The target is a putative XRE family transcriptional regulator from Termititenax aidoneus, possibly one domain of it: MSRSERVKEEFGLKYDAKDIGAYIHKLRIAQKMSQYQLARCSGIGESVLMHTEKGSREPRLNTLLKIIDGLDMLPAEFWAEFN

The starting binder is a nanobody, numbered sequentially from its first residue: QVQLQESGGGLVQPGGSLRLSCAASGSISSTYTMGWYRQAPGKQREPVAISGSRRLINYAEPVKGRFTISRDNAQNKVYLQMNSLKPEDTAVYYCWLLQLLTITESWGQGTQVTVSS

Computed backbone of the complex, before any changes:
Amino acid sequence: MSRSERVKEEFGLKYDAKDIGAYIHKLRIAQKMSQYQLARCSGIGESVLMHTEKGSREPRLNTLLKIIDGLDMLPAEFWAEFN
Amino acid sequence: QVQLQESGGGLVQPGGSLRLSCAASGSISSTYTMGWYRQAPGKQREPVAISGSRRLINYAEPVKGRFTISRDNAQNKVYLQMNSLKPEDTAVYYCWLLQLLTITESWGQGTQVTVSS
């Protein structure tokens, strides 16, 4: 059982940082962006983006908002996946 | 359904210019990215230039400085200005659209660009 699965079970969460990171990765790849390009578009460090995509670090809210903006999306569009 | 119609391809001498256009029609209900791919004979289709609706612009390295992508969001059109054309640019150029909400790709039928002396 992964750390993500343990957190979901212990706290009753439907989604966690790993699910959000995986979706960011999927959107970035779909738009043919490198991690470097998305980090620059988002105004964040490349390492911060890498750990966010892996789900190995829980990003602050403002970091998530910056990534969504860097993906050229509105927040409502991004969060529609997570209902 | 989204339909993409390319135009502007043709035969041009090295060093020449062409301008490709693509019009998107149909149901476009979310933020989308548009762009151009190309496929030379015997090669895989590859991205050339991509434009998001706001700020994202990305070019393949071989075309940087020579090609310029632009969008008319009001008419759902994308353009590719191709300058200083080389024989290596010879390919079928495909319009591409990605709807971000559903991560759904749409493709045009392609337009031939031939650069030959």
């Amino acid at each position: 059982m992964s750390r993500s699965e343990r957190v979901k079970e212990e706290f009753g969460l439907k989604y966690d940082a790993k699910d959000i990171g995986a979706y960011i990765h999927k959107l970035r790849i779909a738009q043919k962006m490198s991690q470097y390009q998305l980090a620059r578009c988002s105004g964040i460090g490349e390492s911060v983006l890498m750990h966010t995509e892996k789900g190995s670090r829980e990003p602050r809210l403002n970091t998530l908002l910056k990534i969504i903006d860097g993906l050229d999306m509105l927040p409502a569009e991004f969060w529609a996946e997570f209902n | 359904q989204v339909q993409l119609q390319e135009s502007g391809g043709g035969l041009v001498q090295p060093g020449g210019s062409l301008r490709l256009s693509c019009a998107a029609s149909g149901s476009i209900s979310s933020t989308y990215t548009m762009g151009w791919y190309r496929q030379a004979p015997g090669k895989q289709r590859e991205p050339v230039a991509i434009s998001g609706s706001r700020r994202l612009i990305n070019y393949a390295e071989p075309v940087k400085g020579r090609f310029t992508i632009s969008r008319d969001n009001a008419q759902n059109k994308v353009y590719l200005q191709m300058n200083s054309l080389k024989p290596e640019d010879t390919a079928v150029y495909y319009c591409w659209l990605l709807q971000l909400l559903t991560i759904t790709e749409s493709w045009g039928q392609g337009t031939q660009v031939t650069v030959s002396s």

Everything below is computed, not measured: a model predicts each interface, and its scores supply the changes in binding.

## N58Y and L98S

The first candidate pairs N58Y in CDR2 with L98S in CDR3, and it is predicted to bind worse than the starting design, which remains the current lead. In that lead, N58 hydrogen-bonds to the target's Q37, while L98 lies against A30 and Q31 on a target helix. The model places neither new side chain reliably, so there are no new contacts to compare. Serine is smaller and more polar than leucine, which may cost some of the greasy contact with A30, but the pair leaves the two effects unseparated.

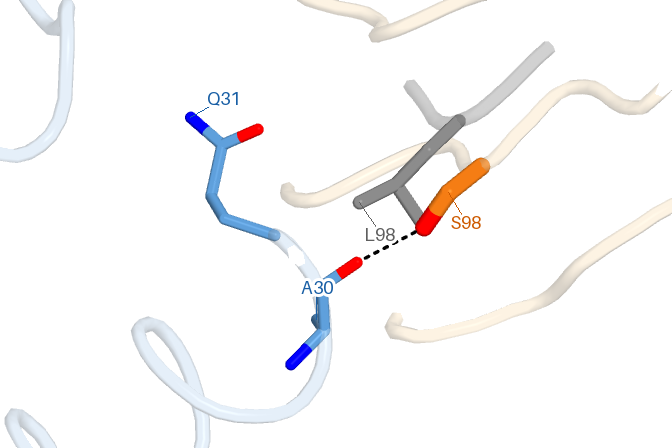
Close-up of L98S near the target's A30 and Q31, with the old side chain in gray, the new one in orange and the target's residues in blue. These views use one predicted model apiece and draw its polar contacts as dashes; the text follows the consensus of the predictions, so the two can differ.

## S53P

S53P, a single replacement in CDR2, is predicted to bind better and becomes the current lead. S53 made a backbone hydrogen bond to D72, in a target loop. P53 gives that up and rests against D72 instead. Next door, the binder's R54 trades its salt bridge with the target's D69 for one with E77, and it also gains a side-chain hydrogen bond to the backbone of D72 and contact with L74. The likely benefit is that R54 keeps an acidic partner while touching more of the target.

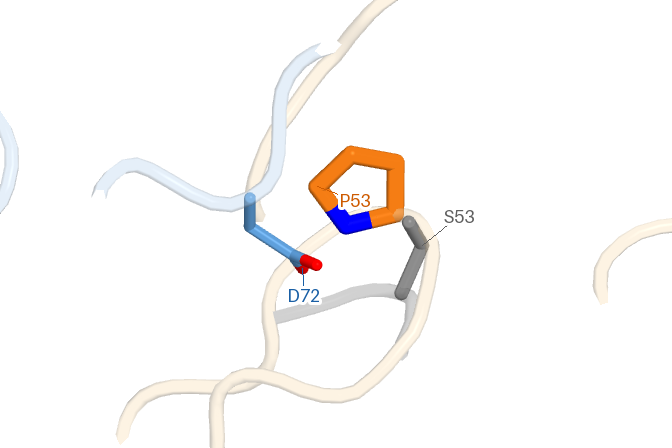
Close-up of S53P beside the target's D72.

## L100M and I103G

Two CDR3 replacements, L100M and I103G, go onto the S53P design, and the modelled interface deteriorates badly. The current lead stays. M100 still covers the target's Q31 and M73, just as L100 did. The visible difference is at 103, where isoleucine lay against K26 and L27 on a target helix and glycine makes no lasting contact. Glycine has no side chain with which to cover that patch, which probably contributes to the loss.

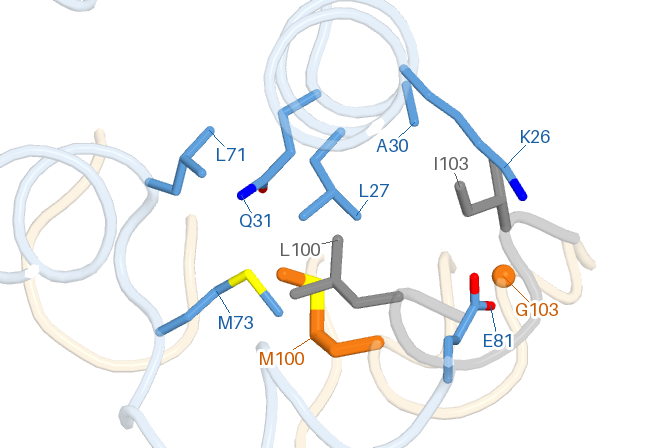
Close-up of L100M and I103G, with the target's K26, L27, A30, Q31, L71, M73 and E81.

## R54H and I103G

R54H in CDR2 joins I103G in CDR3, and this candidate is inferior by the score, so the current lead is kept. R54 held a salt bridge with the target's E77. H54 has a hydrogen bond to E77 instead, keeps its backbone hydrogen bond to D72, and leans on D72, M73 and L74. G103 again leaves K26 and L27 uncovered, while the binder's L101 shifts from E77 to E81. Histidine usually carries less positive charge than arginine, so a weaker attraction to E77 may play a part, but the pair cannot show how much belongs to either replacement.

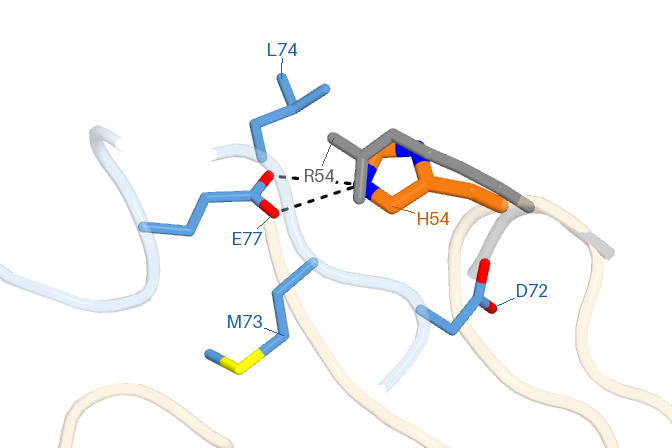
Close-up of R54H, with the target's D72, M73, L74 and E77.

## I103G

On its own, I103G is predicted to be deleterious, and the current lead does not change. The only listed difference is the lost contact between the binder's residue 103 and the target's K26 and L27. Missing side-chain bulk is the natural inference. Because this candidate isolates the replacement, it also suggests that glycine accounts for at least part of the loss in the two pairs that carried it.

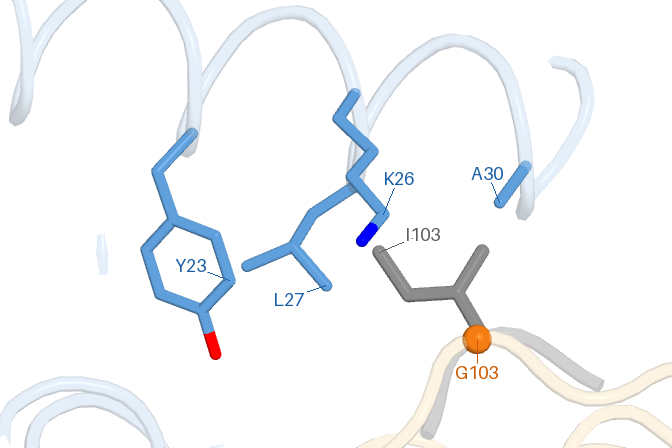
Close-up of I103G, with the target's Y23, K26, L27 and A30.

## N58S and I103L

N58S in CDR2 and I103L in CDR3 together are predicted to be neutral, and the current lead is retained. S58 keeps the hydrogen bond to the target's Q37 that N58 made. L103 still lies against K26 but no longer against L27. Leucine is as large and as greasy as isoleucine, which may be why so little changes. A small gain and a small loss could also be cancelling out.

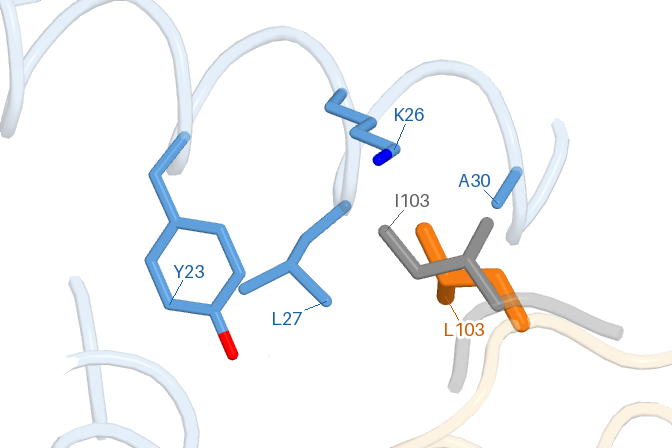
Close-up of I103L, with the target's Y23, K26, L27 and A30.

## T31I, T33N and L56R

This candidate changes T31 and T33 in CDR1 and L56 in CDR2, and its predicted affinity decreases. The current lead stands. I31 still touches the target's E77 but loses the hydrogen bond T31 made to it, as expected for a side chain with no polar group. N33 keeps the bond to Q31. R56 adds a hydrogen bond to Q31 while holding the old contacts with M33 and D72. Elsewhere, the binder's Y37 comes away from K32, R54 loses its side-chain bond to the backbone of D72, and N58 loses Q37. The trio does not reveal which replacement is responsible.

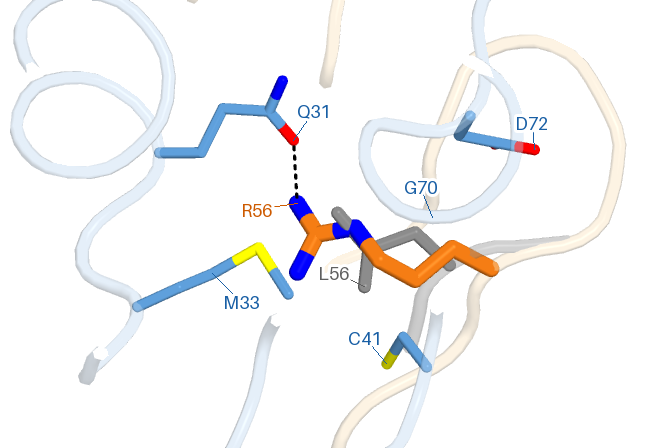
Close-up of L56R, with the target's Q31, M33, C41, G70 and D72.

## T33Q, R55K and L56R

T33Q, R55K and L56R together are predicted to bind worse, leaving the current lead in place. Oddly, most local contacts survive or grow. Q33 keeps its hydrogen bond to the target's Q31 and also rests against it. K55, still positively charged, retains the salt bridge with D69 and the backbone bond to D72. R56 bonds to both the side chain and the backbone of Q31. The one listed loss is N58's bond to Q37, and the contacts do not convincingly explain the result.

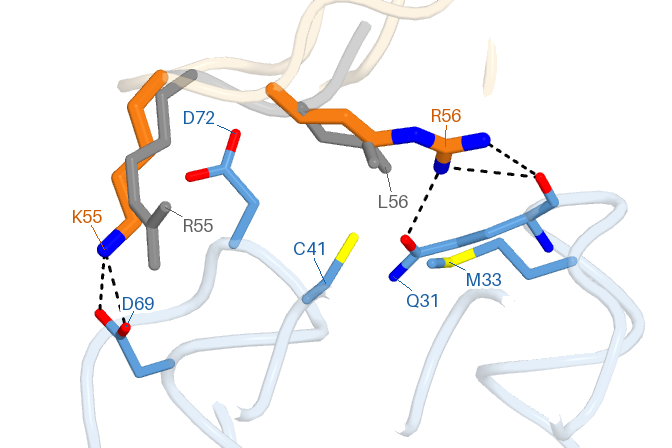
Close-up of L56R and R55K, with the target's Q31, M33, C41, D69 and D72.

## G52A

G52A adds a single methyl group in CDR2, and the modelled interface becomes much worse. The current lead is unchanged. G52 comes only marginally near the target's D72, and the model gives A52 no reliable placement. There may be no room for even this small side chain, but the contacts cannot confirm that.

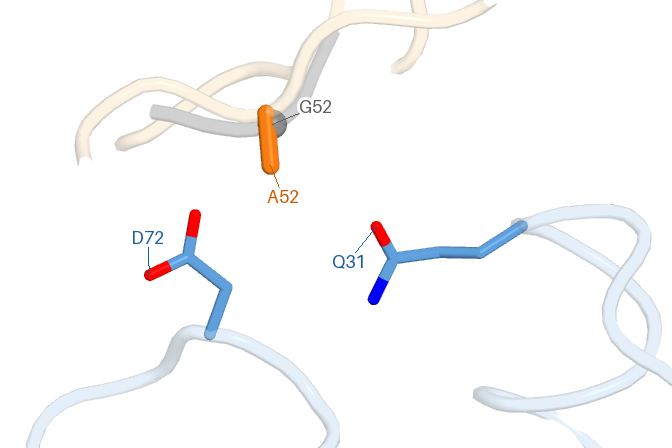
Close-up of G52A, with the target's Q31 and D72.

## R54H, L56R and Q99N

R54H and L56R in CDR2 combine with Q99N in CDR3, and the candidate is superior by the score, making it the current lead. H54 replaces arginine's salt bridge to the target's E77 with a hydrogen bond and spreads over D72, M73 and L74. R56 gains hydrogen bonds to the side chain and backbone of Q31 while staying against M33 and D72. Residue 99 has no lasting contact before or after. I103 also reaches Y23, although Y37 loses K32 and N58 loses Q37. Arginine's longer, polar side chain plausibly helps by reaching Q31, yet L56R also appeared in two weaker trios, so the credit belongs to the combination.

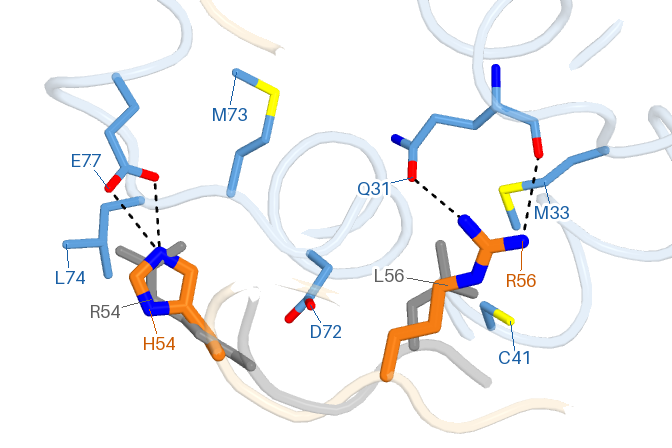
Close-up of R54H and L56R, with the target's Q31, M33, C41, D72, M73, L74 and E77.

## T31G, R55T and L101Y

One replacement in each CDR, T31G, R55T and L101Y, gives a candidate predicted to bind far worse. The current lead remains. G31 has almost no contact left with the target's E77. T55 keeps the backbone bond to D72 and adds a side-chain one, but the salt bridge with D69 is gone. Y101 moves from E77 to A80. Threonine carries no charge to pair with D69, a probable source of loss, though the three effects are not separated.

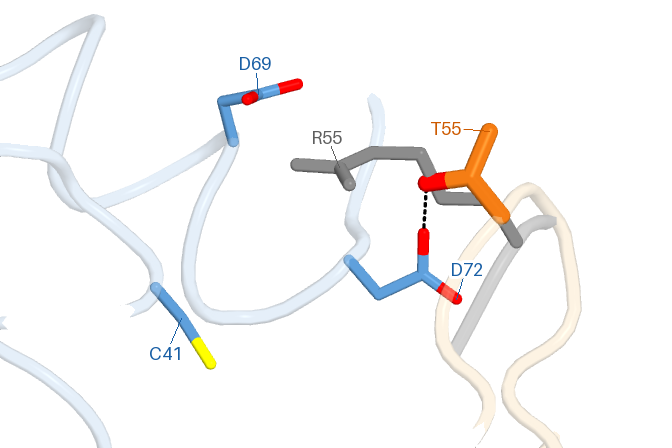
Close-up of R55T, with the target's C41, D69 and D72.

## G52A, H54F and L100V

With G52A and H54F in CDR2 and L100V in CDR3, predicted affinity falls sharply, and the current lead holds. H54 was bonded to the target's E77 and D72 and lay against D72, M73 and L74, while L100 covered Q31 and M73. None of the three new residues is placed reliably. Phenylalanine's side chain cannot hydrogen-bond to E77 as histidine's did, which may hurt, but G52A alone was already very costly in the earlier lead.

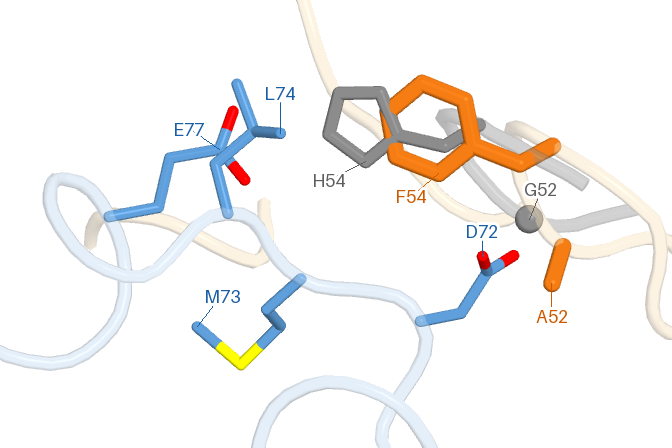
Close-up of H54F and G52A, with the target's D72, M73, L74 and E77.

## L100M and I103G, on the newer lead

The L100M and I103G pair returns, now on the design carrying H54, R56 and N99. This time it is predicted to be beneficial, and it becomes the current lead. M100 touches the target's D72 as well as Q31 and M73. G103 gives up Y23, K26 and L27, but its backbone now hydrogen-bonds to K32. Around them, R56 gains a bond to the backbone of G70 and E105 settles against K32. T31 exchanges its bond to E77 for contact with M73, L98 leaves A30, and L101 leaves E77. The new contacts may repay the lost greasy cover, which would make glycine's value depend on its surroundings.

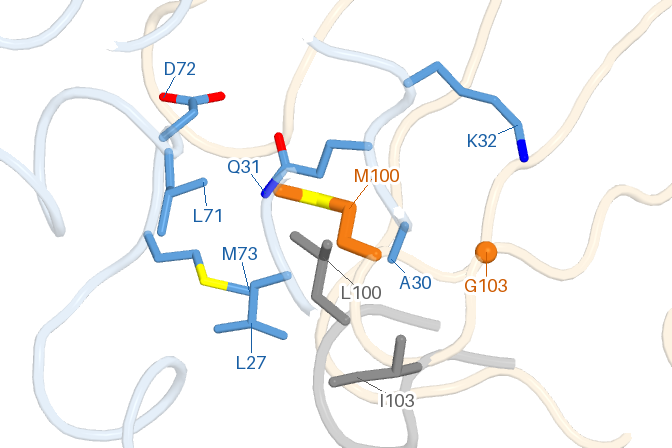
Close-up of L100M and I103G, with the target's L27, A30, Q31, K32, L71, D72 and M73.

## T33N

T33N in CDR1 makes no real difference to the predicted binding, and the current lead stays. T33 has no lasting target contact in this design, and N33 only grazes Q31. The binder's L98 picks up K32 while R56 lets go of M33. Swapping one small polar side chain for another at the margin would be expected to matter little.

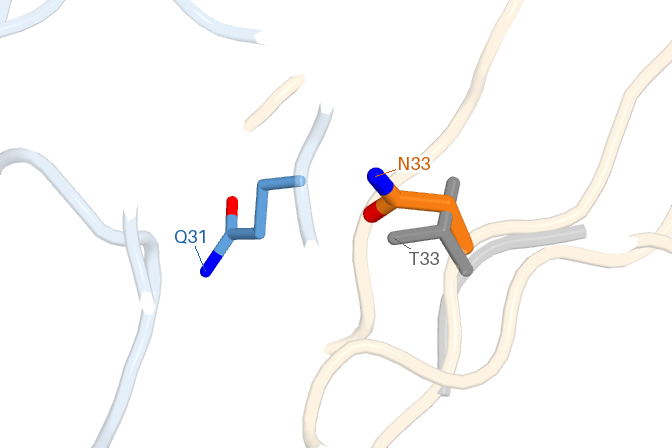
Close-up of T33N beside the target's Q31.

## R55Y

R55Y in CDR2 is predicted to be strongly deleterious, so the current lead is kept. Y55 retains the backbone hydrogen bond to the target's D72 but loses the salt bridge with D69, and E105 also loses K32. Tyrosine is large and aromatic but uncharged, so the missing charge pairing is the likeliest cause.

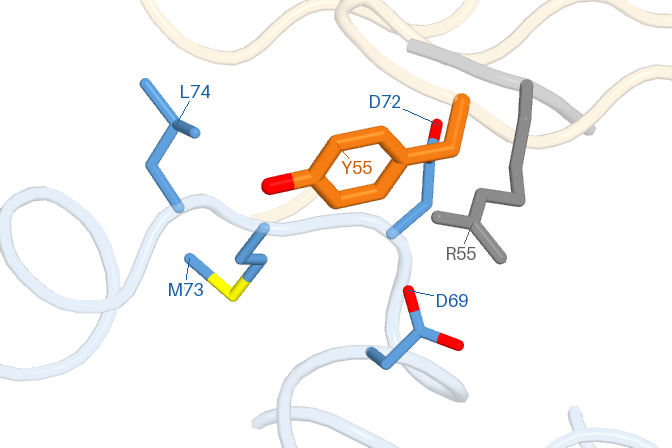
Close-up of R55Y, with the target's D69, D72, M73 and L74.

## R55Y and L101I

Adding L101I in CDR3 to R55Y again yields a far worse modelled interface, and the current lead survives. L101 lies against the target's E81 in that lead, but neither new residue receives a reliable placement. Losing R55's charge probably accounts for much of the damage, as R55Y does similar harm alone. The effect of isoleucine at 101 stays unknown.

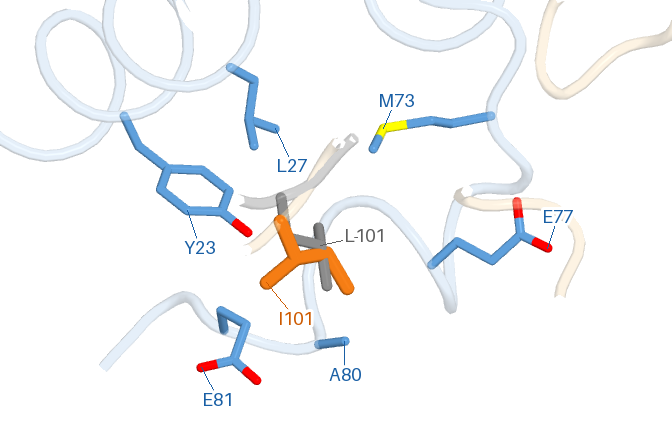
Close-up of L101I, with the variant laid onto the earlier design's pose and the target's Y23, L27, M73, E77, A80 and E81.

## Y32N

Y32N in CDR1 is predicted to be neutral, leaving the current lead as it was. Neither Y32 nor N32 has a lasting contact with the target. That fits the result: losing an aromatic ring should matter little where the ring touches nothing on the target.

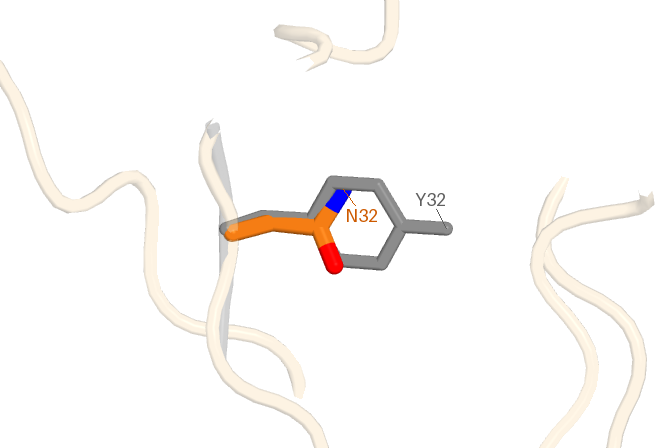
Close-up of Y32N, with no target residue near enough to be drawn.

## The final design

The best design is the one from the second L100M and I103G candidate. It carries S53P, R54H, L56R, Q99N, L100M and I103G, and is predicted to bind far better than the start: QVQLQESGGGLVQPGGSLRLSCAASGSISSTYTMGWYRQAPGKQREPVAISGPHRRINYAEPVKGRFTISRDNAQNKVYLQMNSLKPEDTAVYYCWLLNMLTGTESWGQGTQVTVSS

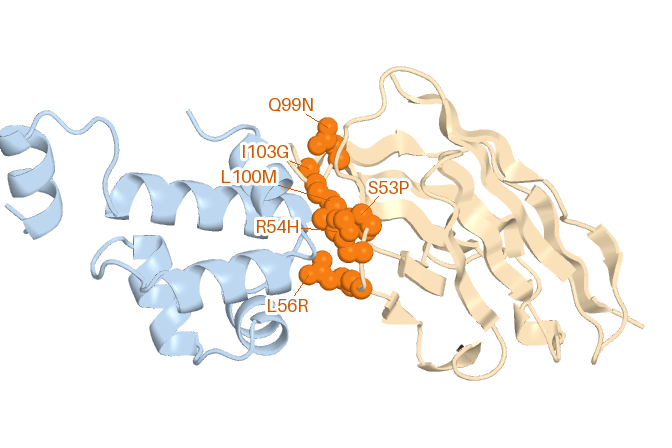
The whole final complex, with the target in pale blue, the binder in pale orange and the side chains that differ from the start as orange spheres.

## What this target wants from a binder

The predictions favor a CDR2 built around charge and hydrogen bonding. The clearest requirement is arginine at 55, facing the target's D69 and D72. Tyrosine there is very costly by itself, and threonine appears in a much worse trio. Lysine keeps the salt bridge, but its only candidate scores worse alongside two other changes, so it is no proven substitute.

Glycine at 52 is best left alone, since even alanine is heavily penalized. Proline at 53 is the one improvement isolated as a single replacement. At 54, a side chain that can bond to E77 and lie along D72, M73 and L74 looks suitable: both arginine and histidine do this, while phenylalanine appears only in a failing trio. Arginine at 56 can reach Q31 and G70, but its results vary with its companions.

In CDR3, the predictions favor a greasy side chain at 100 against Q31 and M73, with methionine in the best design. Position 103 depends on context: a bulky greasy residue suits the earlier lead, while glycine works in the final one beside M100, where its backbone bonds to K32. Leucine at 98 and 101 stays in the best design, and its replacements appear only in worse combinations, so keeping it is the cautious choice.

CDR1 matters less at 32 and 33, where single changes to asparagine are neutral in the final design. Above all, avoid giving up the charge at 55 or adding bulk at 52, and retest a replacement when its neighbors change.